Engineer: The target is the cell fate regulator YlbF (YheA/YmcA/DUF963 family) from Clostridiaceae.

Target sequence: MKYIDIANELGREMSNSKEYIRLCEAEKNFKRDKEASELISKFKEKQKKLNLASQSNENINIIGNRAELSKLFTEIEENDIISELNTALKEFLIIKEKIYNEIEAYIKIKDEILSFNNNCGCSKGCGGCKK

Starting minibinder: QSAEEIFLKAIKYIKSIIKSVKSDGDGDDPPDDILDEIIDDVVDFTNEVDDDDDDVTLIAVLAQIQVRDELRR

A model of the two together, with the target as the first chain:
Amino acid sequence: MKYIDIANELGREMSNSKEYIRLCEAEKNFKRDKEASELISKFKEKQKKLNLASQSNENINIIGNRAELSKLFTEIEENDIISELNTALKEFLIIKEKIYNEIEAYIKIKDEILSFNNNCGCSKGCGGCKK
Amino acid sequence: QSAEEIFLKAIKYIKSIIKSVKSDGDGDDPPDDILDEIIDDVVDFTNEVDDDDDDVTLIAVLAQIQVRDELRR
């Protein structure tokens, strides 16, 4: 199918883009950097500690754990490896969104076609139509 | 769930909370206390999705940083 071949070419061009290469390099640098990786693991552990303290209703532990988590978040924000990864991800996702919007402009299904009463089968008793 | 889906869901969730806050206000930026509460809510959201994977934690933290940067600009 011709449009599948075009999509493959687009994917190849995107993977050769400077934005994608920057993202791949930033991911690689994060995984190699012990300090950056340890910050994320530490954040995860303190997050779990906060959740456990919340379940036991220990308010003093909740306040102290929130302060530690906020301090660690600031350390993560200031880490050069994580900051580069964040920037690279942001820039590549902007490219993906632009490409997605170019495609959607030709194939967007109108809301009128998707909108019908009772038709999802969960409009009143289902709750699962929250999607 | 893929890492991109988790990232986009976290971004959308954070932005919907901020939009709700701005709609109640006069269009001014939300106070810092409200931003701290939004960050805590995103932390709770990522715990509901997956709580044992460092990759999921990284994605959620990157989403929080990105939204905070957008608010400062």

Analyst: Every structure here, and the effect of every sequence change, is inferred by computation rather than measured.

Engineer: Binder D52 forms a salt bridge with target K48, and Q66 grazes target N86 and K90. With D52Y+Q66E, would binding suffer?

Analyst: Yes, predicted binding suffers. The variant has no reliable placement on the target. Losing the charge facing K48 is a plausible cause, though Q66E may contribute.

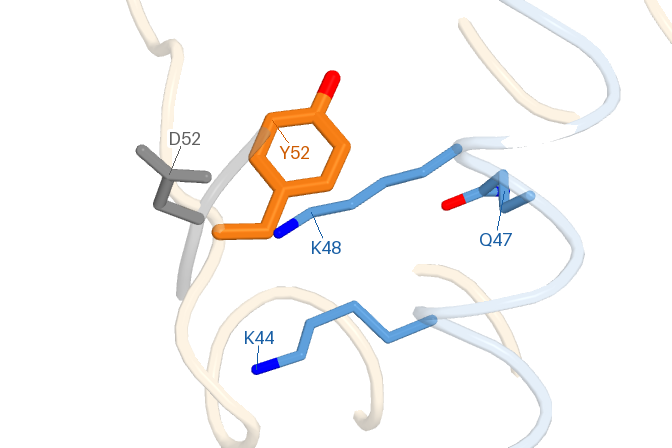
D52Y near target K44, Q47 and K48, with the old side chain gray, the new one orange and target residues blue. Only one of the repeated predictions is pictured each time, with dashes for its possible hydrogen bonds; the text goes by what most predictions agree on, which may be fewer bonds.

Engineer: Binder D53 brushes target K44, and R68 pairs with target E77. Does D53E+R68F push affinity up or down?

Analyst: Down, by prediction, with no trustworthy pose. D53E keeps its charge, whereas phenylalanine cannot form a salt bridge, so I suspect R68F more.

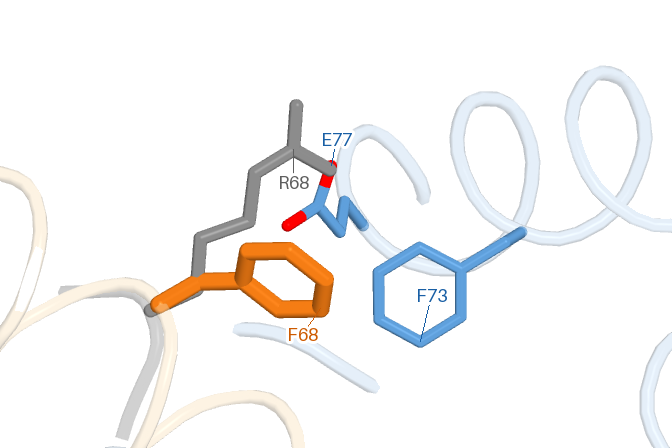
R68F laid onto the earlier pose, near target F73 and E77.

Engineer: What's the binding verdict on V43A+D51P? Binder V43 rests against target Q47, and loop residue D51 skims target K44 and K48.

Analyst: Favorable: stronger predicted binding, making this the incumbent. Both positions keep their contacts, and binder Q66 gains a hydrogen bond to target N86. Proline may stiffen the loop, but the contacts don't reveal which substitution helps.

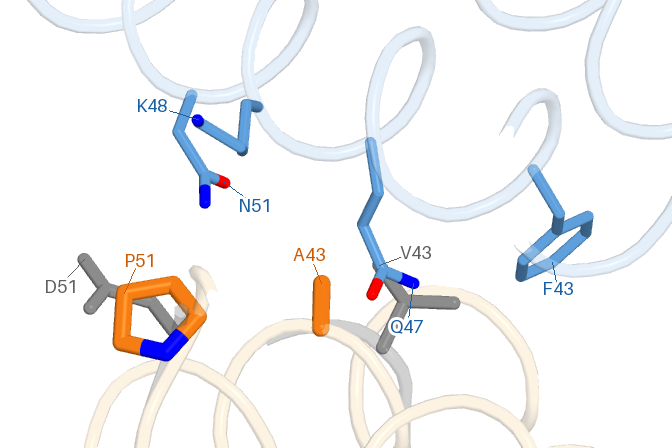
V43A+D51P near target F43, Q47, K48 and N51.

Engineer: Binder D36 lightly meets target R66, and V61 sits against target F43 and F73. Should D36R+V61W bind worse than the incumbent?

Analyst: Yes, far worse in the prediction, which finds no dependable complex. Tryptophan may overcrowd the aromatic patch, and the new arginine may repel target R66.

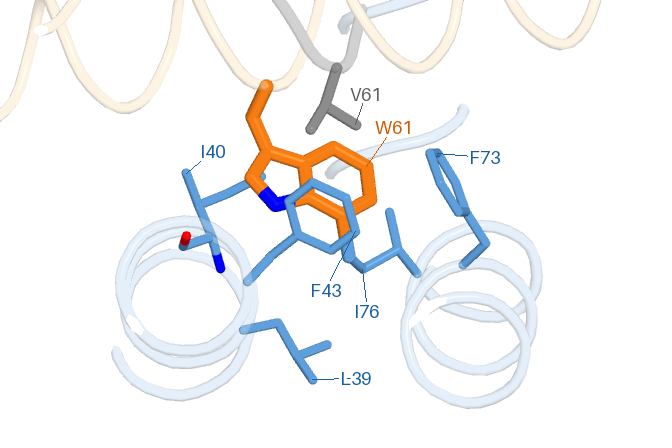
V61W near target I40, F43, F73 and I76.

Engineer: Binder A43 contacts target Q47, D54 meets S41 and pairs with K44, R68 pairs with E77, and D69 grazes N86. Is A43L+D54Q+R68N+D69Q likely to make the binder stickier?

Analyst: No, it is predicted to be much less sticky, and the pose changes. L43 leans on target K44 and Q47, Q54 only brushes K44, and N68 and Q69 make no lasting contact. The lost salt bridges probably helped hold the binder in place.

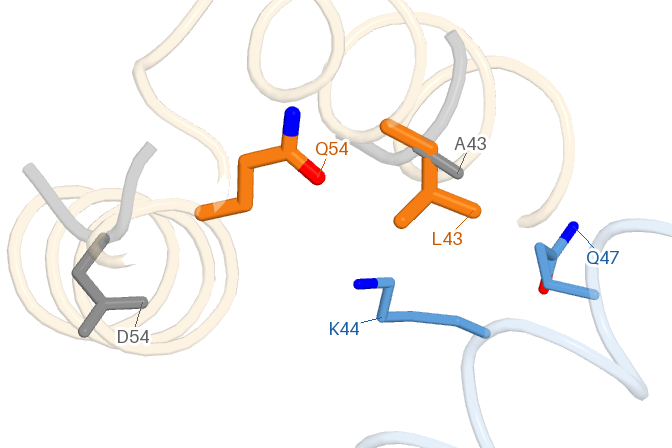
D54Q and A43L near target K44 and Q47, with the old binder laid onto the new pose.

Engineer: Binder D36 and D53 skim target R66 and K44 respectively, while D54 and R68 form salt bridges with K44 and E77. Would binding suffer with D36N+D53E+D54N+R68Y?

Analyst: Yes, predicted binding suffers badly, and no convincing pose emerges. Asparagine resembles aspartate in shape but lacks its charge, and tyrosine is also neutral. Weaker charge pairing is again a likely explanation.

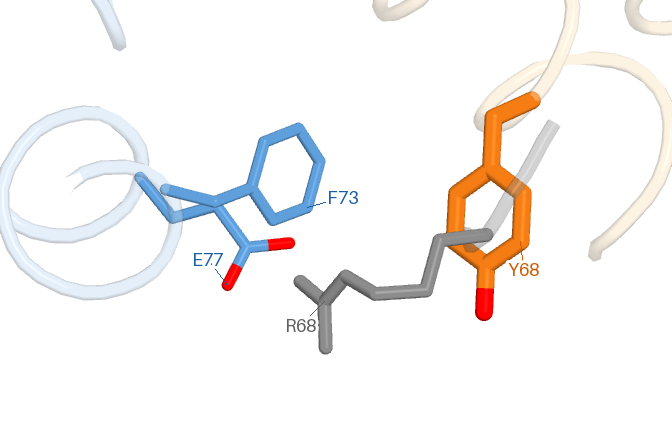
R68Y laid onto the earlier pose, near target F73 and E77.

Engineer: Binder A43 touches target Q47, and L62 nestles against target L85 and N86. I'd welcome your opinion on which way A43E+L62W moves affinity.

Analyst: Far down, as modelled, with the placement unresolved. Both side chains grow, so crowding is plausible at either site.

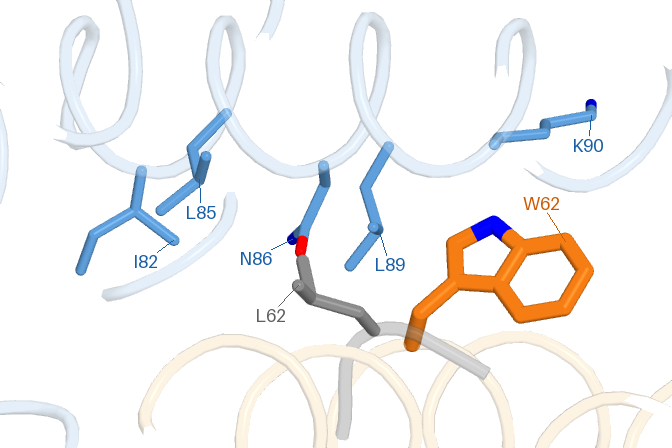
L62W near target I82, L85, N86 and L89.

Engineer: What's the verdict on L8V+V42I+A43V+D55A? Binder A43 rests on target Q47, while L8, V42 and D55 only graze target L93, Q47 and K31, respectively.

Analyst: Indifferent: no real predicted change, so the incumbent stays. V8 and A55 lose touch, and V43 still meets Q47. Binder I42 reaches target F43 and F73, and I39 reaches F43. The new packing may offset small losses, and valine appears acceptable at 43 in this combination.

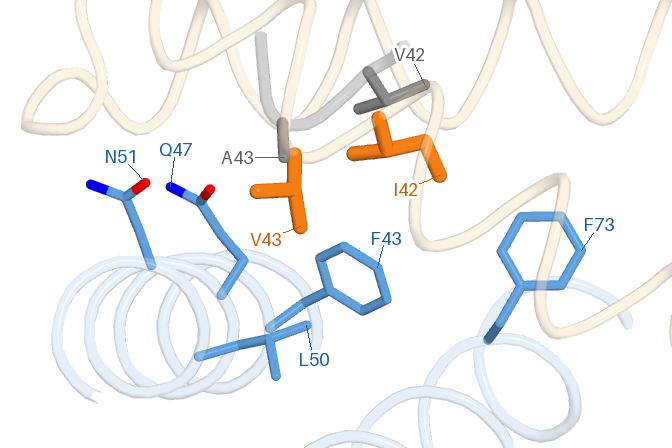
V42I+A43V near target F43, Q47 and F73.

Engineer: Binder D40, D52 and D54 pair with target R66, K48 and K44, respectively, and L58 lies against target F30, I40 and L85. Should D40Q+D52S+D54N+L58A bind worse?

Analyst: Yes, it is expected to bind far worse, with no credible pose. It removes those charges and shortens a hydrophobic anchor, and any of these losses could matter.

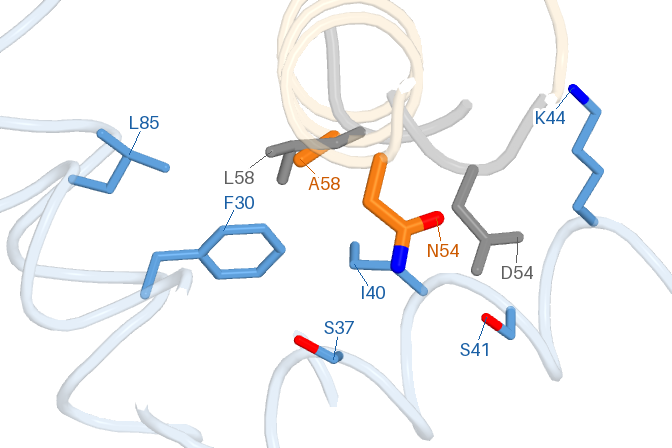
L58A and D54N near target F30, I40, S41, K44 and L85.

Engineer: Is D36Y+T46S+L58M+D69L likely to be stickier? Binder T46 hydrogen-bonds to target Q47, L58 sits in that same hydrophobic patch, and D36 and D69 brush target R66 and N86.

Analyst: No, the prediction is much less sticky, with uncertain docking. Methionine may fit the patch less well than leucine, or the lost acids may matter more than their light contacts suggest.

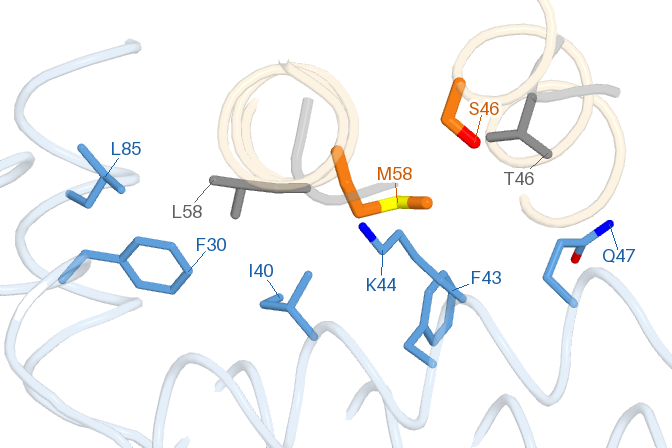
L58M and T46S near target F30, I40, Q47 and L85.

Engineer: Binder D40 pairs with target R66, and I65 lies against target F73, E77 and N86. Would D40E+I65M hurt binding?

Analyst: No, predicted binding improves greatly, and this becomes the incumbent. E40 keeps its salt bridge and presses against target L50 and R66, while M65 also reaches target I82. Binder D36 and D69 gain hydrogen bonds to target S70 and N86, Q66 loses its bond to N86, and V61 trades target F73 for I40. Both substitutions add reach while keeping their chemistry, which may explain their joint gain.

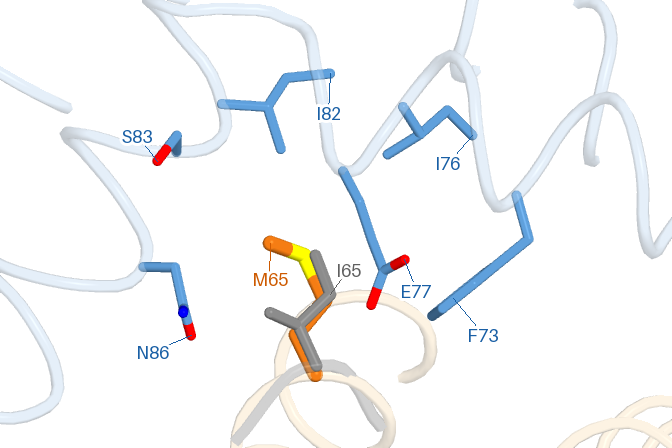
I65M near target F73, E77, I82 and N86.

Engineer: Binder E4 forms a salt bridge with target K96, and D53 skims target K44. Does E4R+D53S send affinity up or down?

Analyst: Sharply down, by prediction. S53 still skims K44, but R4 has no stable partner. Binder F7, D36 and E40 lose target L93, S70 and L50, although V61 regains F73. Repulsion between R4 and K96 may loosen the first helix, but losing the loop's charge could also count.

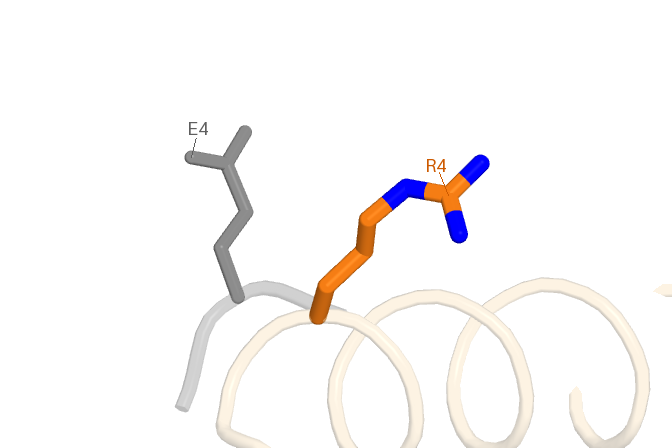
E4R, with the old binder laid onto the new pose and no target residue close enough to draw.

Engineer: Binder D52 pairs with target K48 and hydrogen-bonds to K44 through the backbone, while D69 bonds to target N86 and pairs with K90. What's the verdict on D52E+D69E?

Analyst: No real predicted change, and the incumbent stands. Those interactions all survive. E52 lies against K48 but also approaches the like charge of target E45. Binder Q66 regains target N86, and L35 loses F73. Charge seems to matter more than length at these positions.

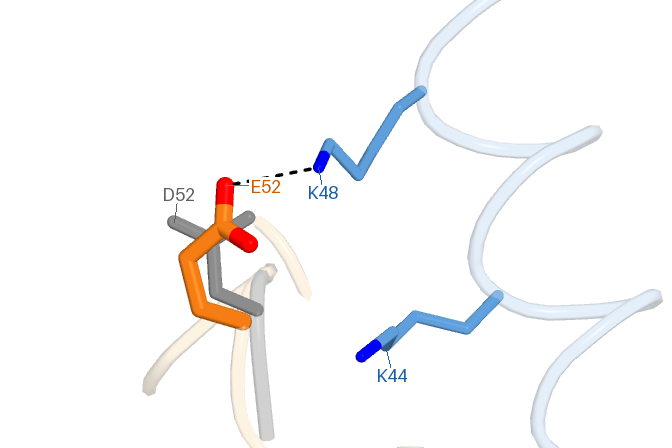
D52E near target K44 and K48.

Engineer: Binder I39 rests on target L69 and S70, and N47 on target N51. Should I39Q+N47L bind worse than the incumbent?

Analyst: Yes, far worse as computed, without a settled pose. A polar group now faces a leucine, and a hydrocarbon faces an amide. Either mismatch could be responsible.

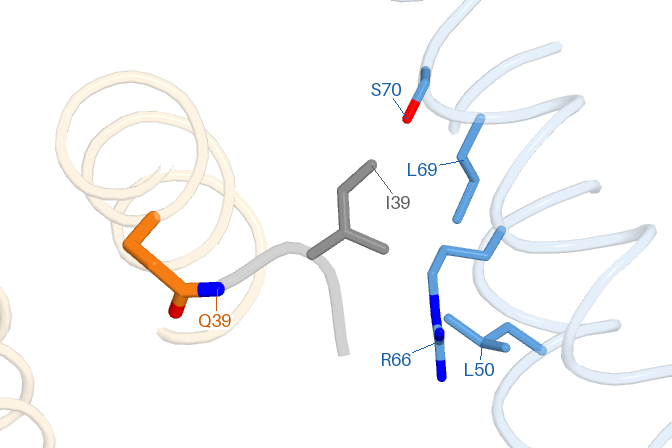
I39Q laid onto the earlier pose, near target L50, R66, L69 and S70.

Engineer: Binder A43 touches target Q47 and makes a backbone hydrogen bond with N51, while D54 meets S41 and pairs with K44. Is A43N+D54F likely to be stickier?

Analyst: No, it is predicted to be much less sticky. N43 keeps both partners, and F54 settles against target F30, S37 and I40. Binder Q66 and R68 gain target N86 and F73, while L35 loses F73 and T46 its bond to Q47. The new packing apparently cannot replace the K44 salt bridge, though asparagine may also crowd position 43.

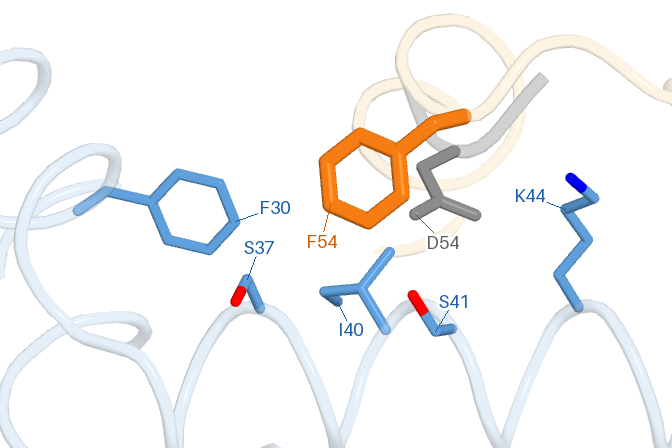
D54F near target F30, S37, I40, S41 and K44.

Engineer: Binder I39 contacts target L69 and S70, T46 hydrogen-bonds to target Q47, and Y13 and I59 have no regular partners. Would binding suffer with Y13R+I39L+T46V+I59L?

Analyst: No, predicted binding improves, giving a new incumbent. L39 keeps the same partners, V46 only brushes Q47, and R13 and L59 stay off the interface. Binder D36 and R68 settle against target R66 and F73, and R72 pairs with E77, while L35, D36 and E40 lose F73, S70 and L50. A subtle repositioning may be responsible, but the contacts single out no substitution.

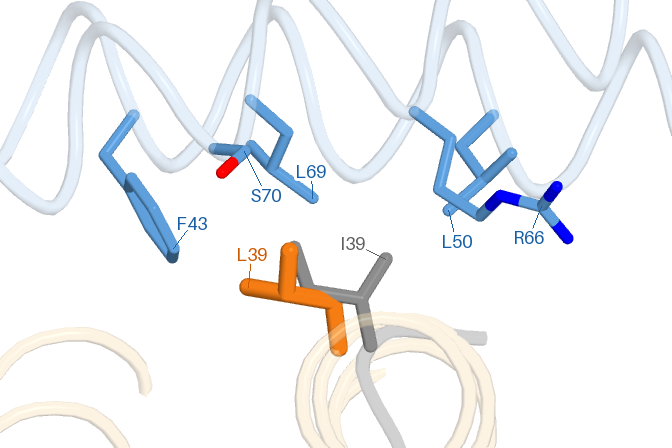
I39L near target F43, L50, R66, L69 and S70.

Engineer: Binder E4 pairs with target K96, and L39 lies against target L69 and S70. Which way does E4Q+L39I push affinity?

Analyst: Neither way, the prediction suggests, so the incumbent stays. Q4 hydrogen-bonds to K96, and I39 keeps the same contacts. Position 4 seems to need a compatible partner for lysine more than a negative charge, and leucine at 39 probably doesn't explain the previous gain by itself.

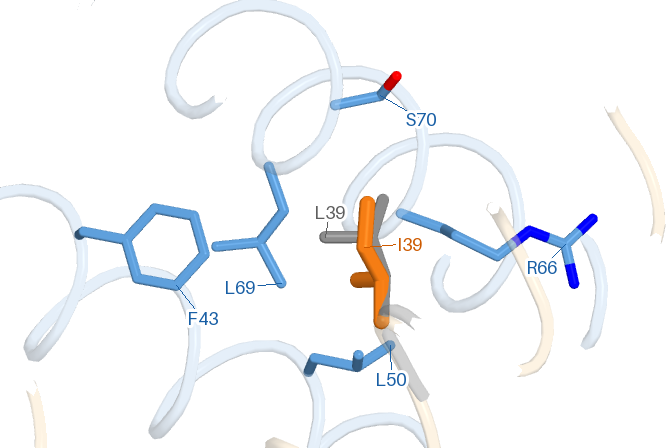
L39I near target F43, L50, R66, L69 and S70.

Engineer: Which design comes out best, and what does this target want?

Analyst: The best carries V43A+D51P, D40E+I65M and Y13R+I39L+T46V+I59L. It is predicted to bind far better than the start, with a confidently modelled interface.

Final sequence: QSAEEIFLKAIKRIKSIIKSVKSDGDGDDPPDDILDEILEDVADFVNEVDPDDDDVTLLAVLAQMQVRDELRR

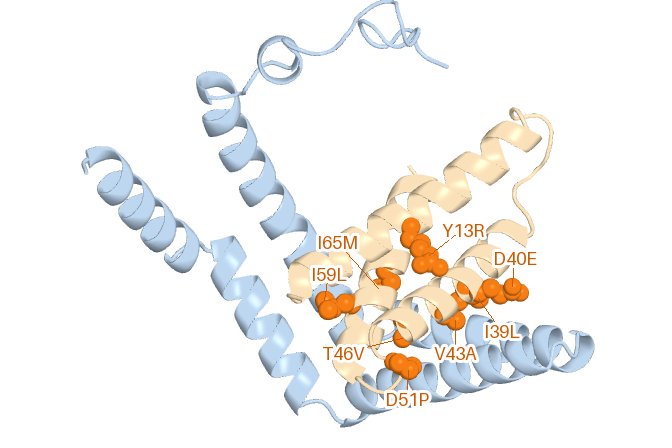
The final complex, with the target pale blue, the binder pale orange and side chains that differ from the start as orange spheres.

Analyst: Substitutions came in groups, so individual preferences are inferences. The predictions favor medium-sized hydrophobic side chains along the binder's third helix: L58 against target F30, I40 and L85, V61 against I40 and F43, L62 against L85 and L89, and M65 against F73 and I82. Binder F7 covers target L89 and L93, leucine or isoleucine suits position 39, and alanine or valine suits 43.

Around that core, they favor complementary charges: binder D36 and E40 facing target R66, D54 facing K44, and either acid at 52 and 69 facing K48 and K90. Binder R68 and R72 meet target E77, while glutamate or glutamine at 4 serves K96.

They disfavor tryptophan at binder 61 or 62, replacing L58, anything larger than valine at 43, a polar residue at 39 or a hydrophobic one at 47, and arginine at 4 or 36. Every variant that replaces D54 or R68 is predicted to bind worse, so both are worth keeping.